# Tuning a helical minibinder against a cupin protein

The binder covered a surface made mostly of loops, where a tryptophan and several prolines offered nonpolar contact and arginines offered positive charge. This surface belonged to a cupin domain-containing protein from Pseudonocardiaceae.

Target sequence: MRIRTADVPAGRRQGGHIRPLLTPTSAGTRAGFLAEAVLDVGEAVSEHYHPWSDEHLLVVEGAVTLEVDGHAVELSAGDASFVRRGARHVMRQHGPVPARVVLFLGPLAPSPAEGHVDTAPVPHPDAPPPRVGHPS

Starting minibinder, 86 residues: SREIERMMRETRRIIAGLKAEQAEYVAKVKAVRRKLEALKKAGKQGSPEYRLLEALEDLLVGYVAGLLNKIWDAEDVLSALKKLAQ

Computed backbone of the complex, before any changes:
Amino acid sequence: MRIRTADVPAGRRQGGHIRPLLTPTSAGTRAGFLAEAVLDVGEAVSEHYHPWSDEHLLVVEGAVTLEVDGHAVELSAGDASFVRRGARHVMRQHGPVPARVVLFLGPLAPSPAEGHVDTAPVPHPDAPPPRVGHPS
Amino acid sequence: SREIERMMRETRRIIAGLKAEQAEYVAKVKAVRRKLEALKKAGKQGSPEYRLLEALEDLLVGYVAGLLNKIWDAEDVLSALKKLAQ
């Protein structure tokens, strides 16, 4: 099995271009899901938390500032970080080039609707909410 | 066959039981989270009680995740049984 990023529609609702790549629906995964986030210069993923999943992230290109419960850390290519479930966080692009980040969230929420909670206004409120959980 | 249909009924009963148990534990997680939020608002996020409830929340979340995997396993069995019944 192979998923090509170019074939996966980006979610735009909370900011950036977030592509869920390996999910229960696309790959039958049970441990969690793997996604790519691309943040163009000046973009951010608005404040939110995941009630059921820990977020693991690796910066592949560029840099971001990750703010977790008001504590900021700067991450550049090759850096990894961790956001505990329930922690409010914002991810902001930093520096002169777009950022590309690989995300893994696990365990899965009991349902997609329970996987993600926005805590600040989203940049694209007409876009569909993210699917962060078991599809049933 | 009658045996396959019996196995399907038993598997559906198992799924229903697991889903009911998961809902019960989801409610327990939410109750713990309300206590954590109350302690945070009271300025006690660094307290031993807060740390204990965080550990309990992690235990319960792990339990919910384990039930989800068991539900998924049972649904795989049901899917295989449906194919055999065709």

All structures and binding outcomes here were computed rather than measured.

Initially, binder V26 and V29 on helix 1 joined V61 and V64 on helix 2 around target W52. Binder W72 lay against target P24, T29, R30, L108 and H134. Binder D58 formed a salt bridge with target R85, as did binder D73 and D76 with target R30.

Each mutant was made from the best design so far, called the working design. Residues below belong to the binder unless marked as the target's.

## 1. V29->M/D58->W

The predicted effect of V29->M/D58->W was unfavorable for binding. V29 had rested against target W52, and D58 had paired with target R85. The mutant could not be placed reliably on the target. Added bulk or the missing negative charge may have been responsible, and the starting design was retained.

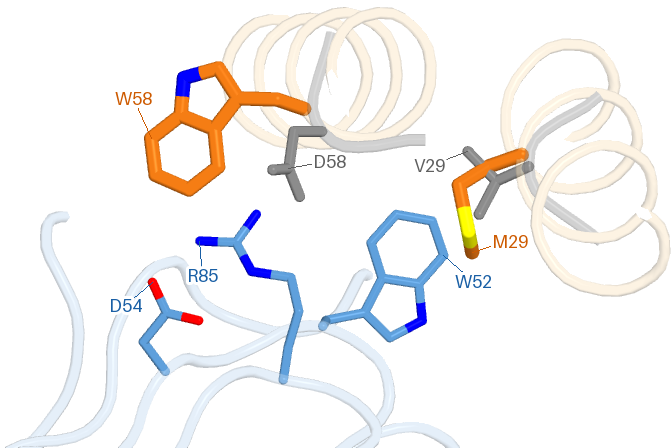
D58->W and V29->M near target W52, D54 and R85, with old side chains gray, new ones orange and target residues blue. Here and below, any dashes link polar atoms that lie close in one sampled model; a bond that most other predictions lack is treated as absent in the text.

## 2. E54->Q/L56->E

With E54->Q/L56->E, the modelled interface was likely better than the working design's. On helix 2, position 54 only grazed target R84 before and after, and position 56 made no lasting contact. Nearby E57, however, gained a salt bridge to target R84, perhaps because neutralizing position 54 removed a competing acid. This mutant became the working design.

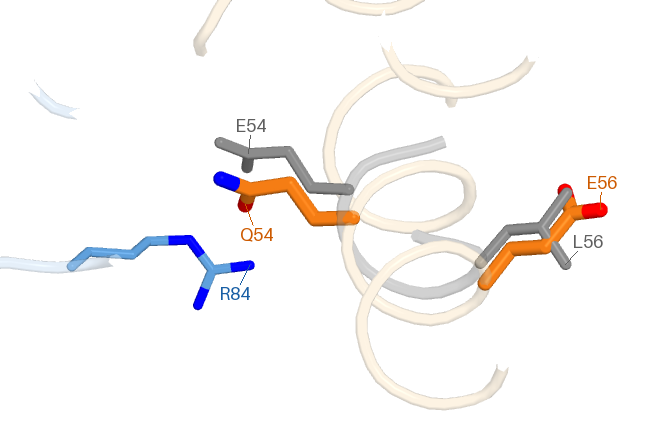
E54->Q and L56->E with target R84.

## 3. Q22->K/V61->N

Under Q22->K/V61->N, predicted binding was far worse. Q22, on helix 1, had only brushed target P110, whereas V61 had nestled against target W52 and R85. No dependable complex emerged. A polar amide plausibly suited the valine's nonpolar setting poorly, though the lysine may also have contributed.

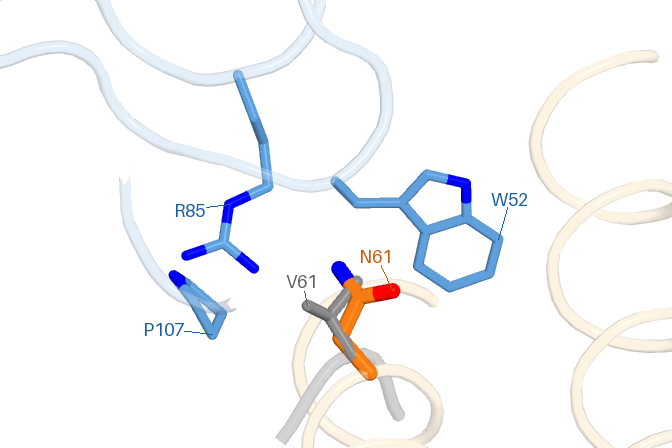
V61->N with target W52, R85 and P107.

## 4. V61->D/N69->Y

Relative to the working design, computed binding deteriorated sharply with V61->D/N69->Y. N69, on helix 2, had scarcely reached target R30, and the mutant's placement was uncertain. Although target R85 offered an opposite charge near position 61, stripping water from an aspartate beside target W52 probably cost more than any pairing could repay.

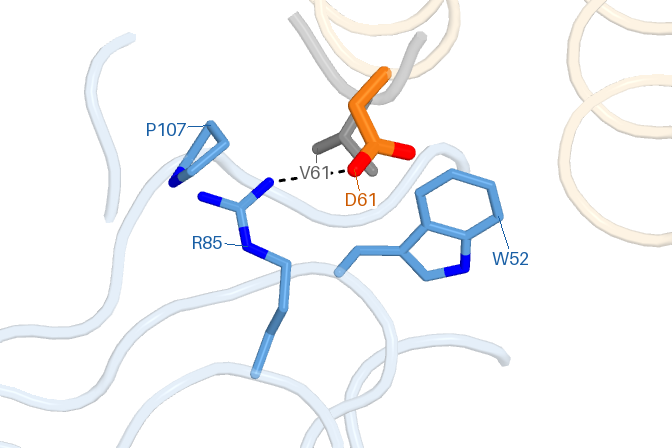
V61->D with target W52, R85 and P107.

## 5. V26->F/V29->I

Modelled with the target, V26->F/V29->I seemed about equal to the working design. Both positions still touched target W52, while F26 and L68 picked up contact with target P110. Helix 1 apparently accommodated these larger nonpolar groups without profiting from them, and neither was kept.

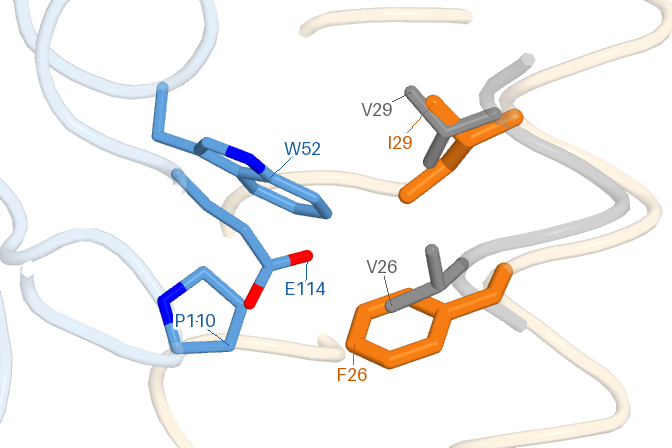
V26->F and V29->I with target W52, P110 and E114.

## 6. E57->D/D58->P

The expected effect of E57->D/D58->P on binding was unfavorable. The shorter acid at 57 lost its salt bridge to target R84, and proline gave up those D58 had made with target R84 and R85. V61 also lost contact with target R85. Proline may additionally have strained helix 2, and new contacts from V26 and V64 to target P110 did not compensate.

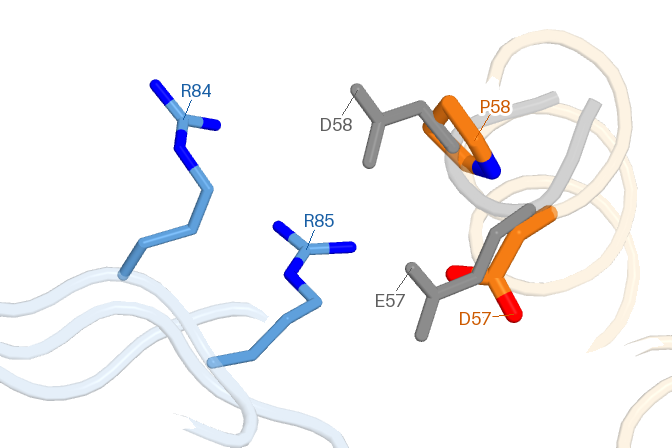
D58->P and E57->D with target R84 and R85.

## 7. V26->Y/V61->W

The interface predicted for V26->Y/V61->W was much poorer than the working design's. Both valines had leaned on target W52, and the mutant found no convincing binding position. Since position 26 had tolerated phenylalanine, crowding by tryptophan at 61 seemed the likelier cause.

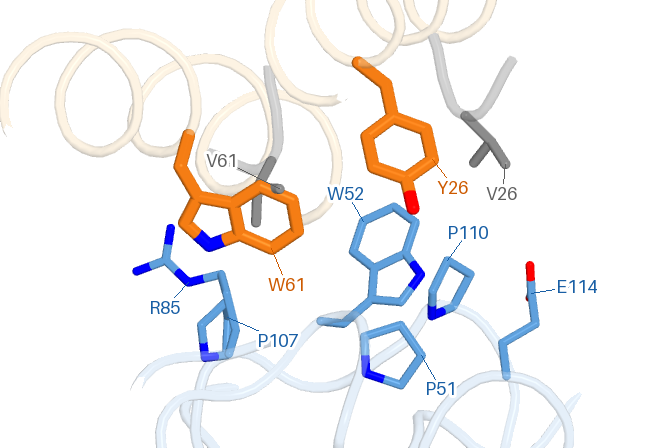
V61->W and V26->Y with target P51, W52, R85, P107, P110 and E114.

## 8. K40->R/N69->L

Under K40->R/N69->L, modelled binding was essentially unaffected. Leucine settled against target R30, but arginine at 40, on helix 1, did not preserve lysine's salt bridge to target D69. The bridge from E57 to target R84 also disappeared. Gains and losses may have cancelled, and the working design stood.

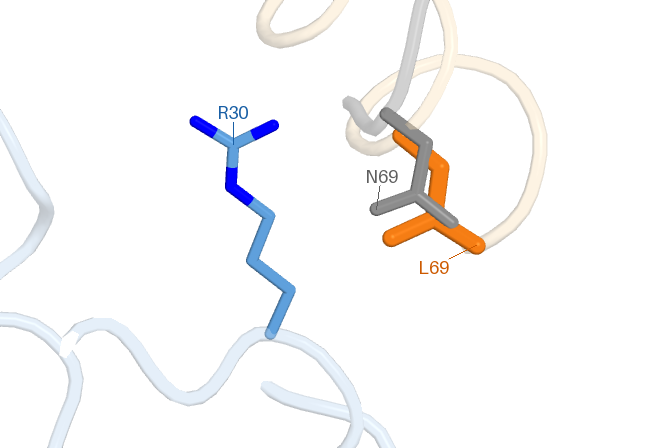
N69->L with target R30.

## 9. R51->K/N69->A

With R51->K/N69->A, predicted binding improved on the working design. Position 51, on helix 2, had no stable target contact with either side chain. A69 fitted against target R30, and L68 gained contact with target P110. Small, helix-favoring alanine may have allowed a closer fit, although its effect was not isolated. Both mutations were carried forward.

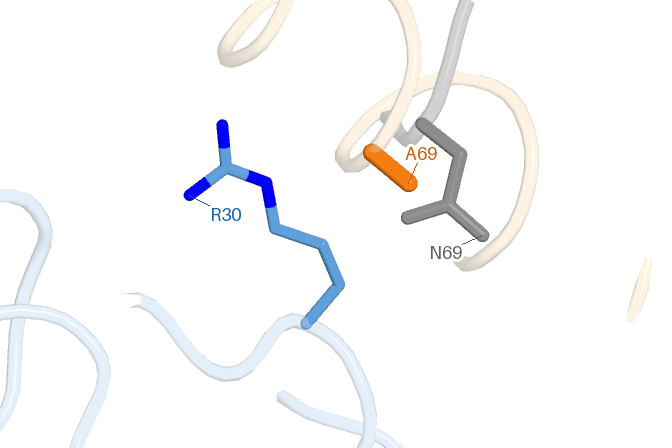
N69->A with target R30.

## 10. L68->K/A69->N

In the modelled complex, L68->K/A69->N appeared to be a weaker binder. K68 touched target L108, P110 and H134, with hydrogen bonds to target H134 and the backbone of target P110 and P135. N69, meanwhile, again hardly met target R30. That looser fit, or the cost of partly burying lysine's charge, may have outweighed the new bonds.

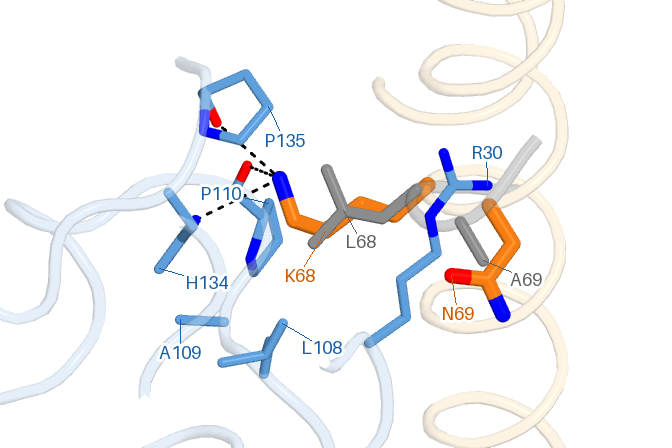
L68->K and A69->N with target R30, L108, A109, P110, H134 and P135.

## 11. A65->L/W72->S

The computed effect of A65->L/W72->S was strongly unfavorable for binding. On helix 2, A65 had sat against target P107, and W72 had spanned target P24, R30, L108 and H134. The mutant gave no trustworthy arrangement. Serine presumably could not replace the broad indole ring, and leucine may have crowded alanine's site.

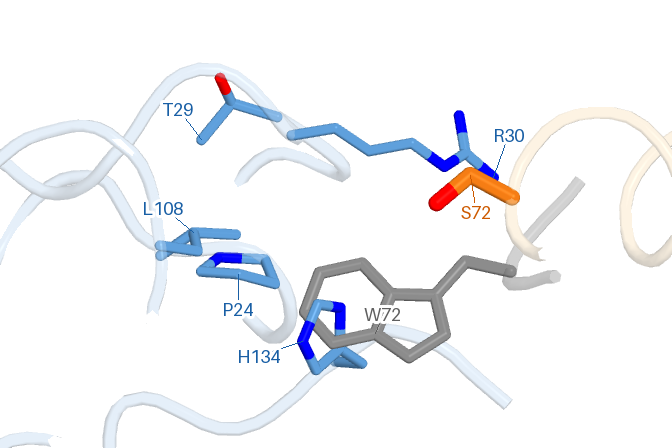
W72->S with target P24, T29, R30, L108 and H134.

## 12. R33->K/W72->R

For R33->K/W72->R, the predicted interface fell far below the working design's. R33, on helix 1, had donated a hydrogen bond to the backbone of target P51. The new contacts could not be established, but arginine at 72 removed the aromatic ring and would probably have brought positive charge beside target R30.

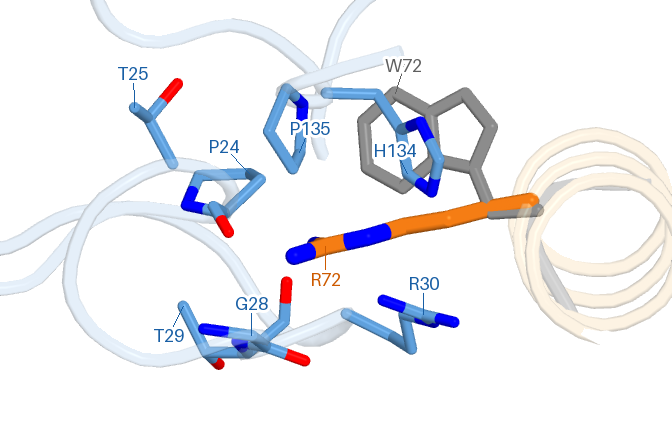
W72->R, laid onto the earlier design's pose, with target P24, T25, G28, T29, R30, H134 and P135.

## 13. L68->I/D76->E

Under L68->I/D76->E, binding was expected to stay about the same. I68 reached target L108 and A109 as well as P110. E76, on helix 2, kept the salt bridge to target R30 but lost a hydrogen bond to target H134. W72 exchanged target L108 for target G133 and P135. These conservative mutations seemed merely to redistribute contacts and were not adopted.

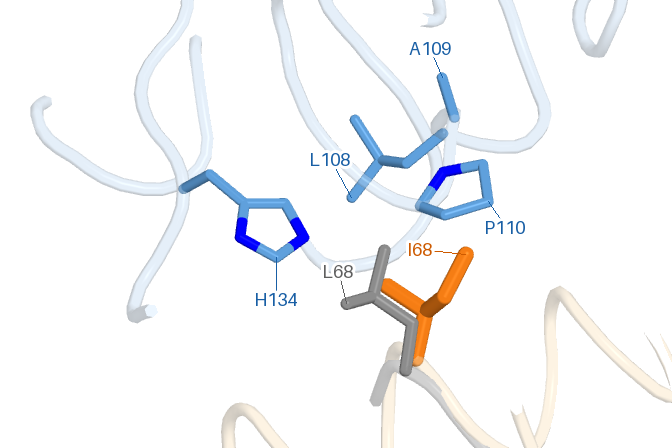
L68->I with target L108, A109, P110 and H134.

## 14. Q22->V/V61->Y

Compared with the working design, predicted binding deteriorated greatly with Q22->V/V61->Y. No reliable binding geometry was found. Q22 had only skimmed target P110, so suspicion again fell on position 61, where tyrosine was probably too large for the space beside target W52 and R85.

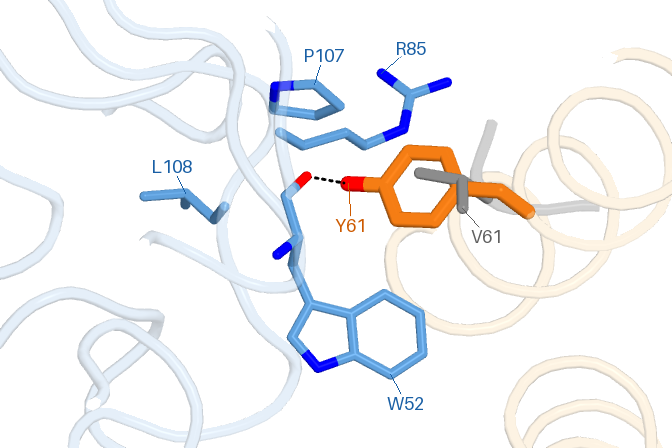
V61->Y with target W52, R85, P107 and L108.

## 15. R33->Q/L59->R

Modelled on the target, R33->Q/L59->R appeared to be a much stronger binder. Glutamine preserved the hydrogen bond to the backbone of target P51, while position 59, on helix 2, still made no persistent contact. Elsewhere, K40 regained its salt bridge to target D69, Q54 formed a backbone hydrogen bond with target R84, and E57 came against target R85. L68 and A69 lost their respective contacts with target P110 and R30.

Removing positive charge at 33 may have eased the approach to the target's arginine-bearing loop, but the contacts alone did not explain so large a gain. Both mutations were kept.

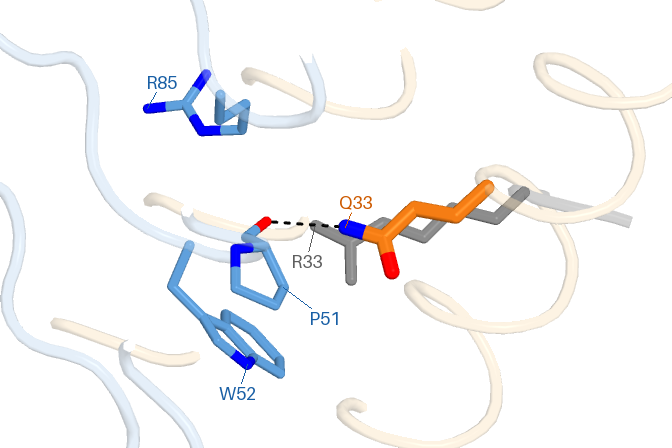
R33->Q with target P51, W52 and R85.

## 16. K40->R/D58->A

The effect of K40->R/D58->A was predicted to be unfavorable for binding. Arginine again failed to hold target D69, and alanine surrendered the salt bridges to target R84 and R85. Q54's contacts and E57's salt bridge with target R84 vanished too, suggesting that D58 had helped organize a wider network. The mutant was discarded.

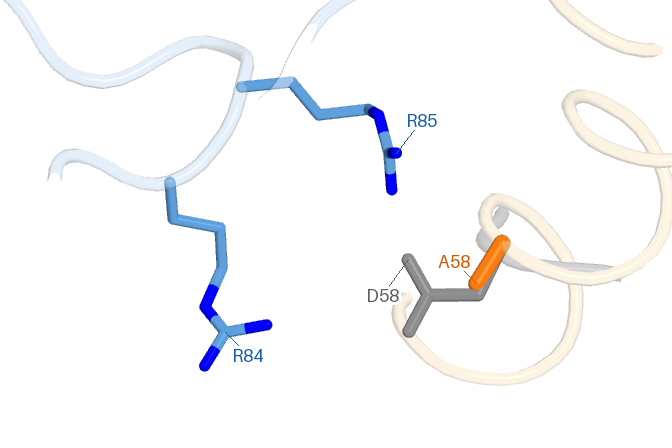
D58->A with target R84 and R85.

## What this target wants from a binder

The best design came from mutant 15 and carried R33->Q/R51->K/E54->Q/L56->E/L59->R/N69->A. It had a confidently modelled interface and was predicted to bind far better than the start.

Final sequence: SREIERMMRETRRIIAGLKAEQAEYVAKVKAVQRKLEALKKAGKQGSPEYKLLQAEEDRLVGYVAGLLAKIWDAEDVLSALKKLAQ

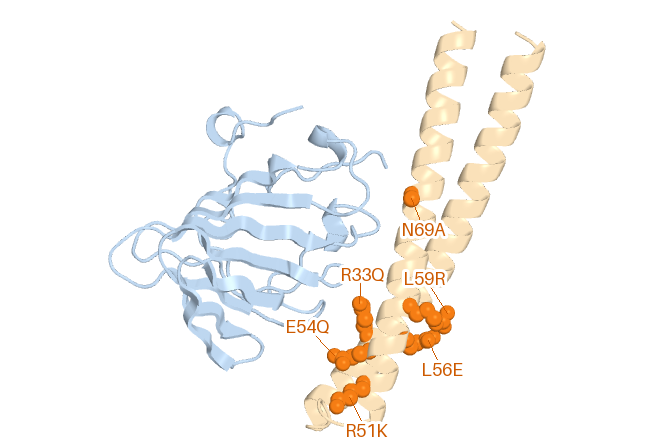
The whole final complex, with the target pale blue, the binder pale orange and side chains that differ from the start as orange spheres.

The predictions favored nonpolar side chains at 26, 29, 61 and 64 around target W52, with compact valine at 61, and a broad aromatic W72 against the patch around target P24 and H134. Every mutant replacing V61 or W72 fared far worse, although each carried a second mutation. Alanine at 65 and 69 accompanied this arrangement.

Around that core, the models favored acids facing arginines: E57 and D58 toward target R84 and R85, and D73 and D76 toward target R30. Lysine at 40 reached target D69 where arginine did not, and neutral glutamine sufficed at 33.

The predictions argued against polar or bulky residues at 61, loss of the ring at 72 and removal of the acid at 58. Extra contacts at 26 or 68 were no guarantee of better predicted binding.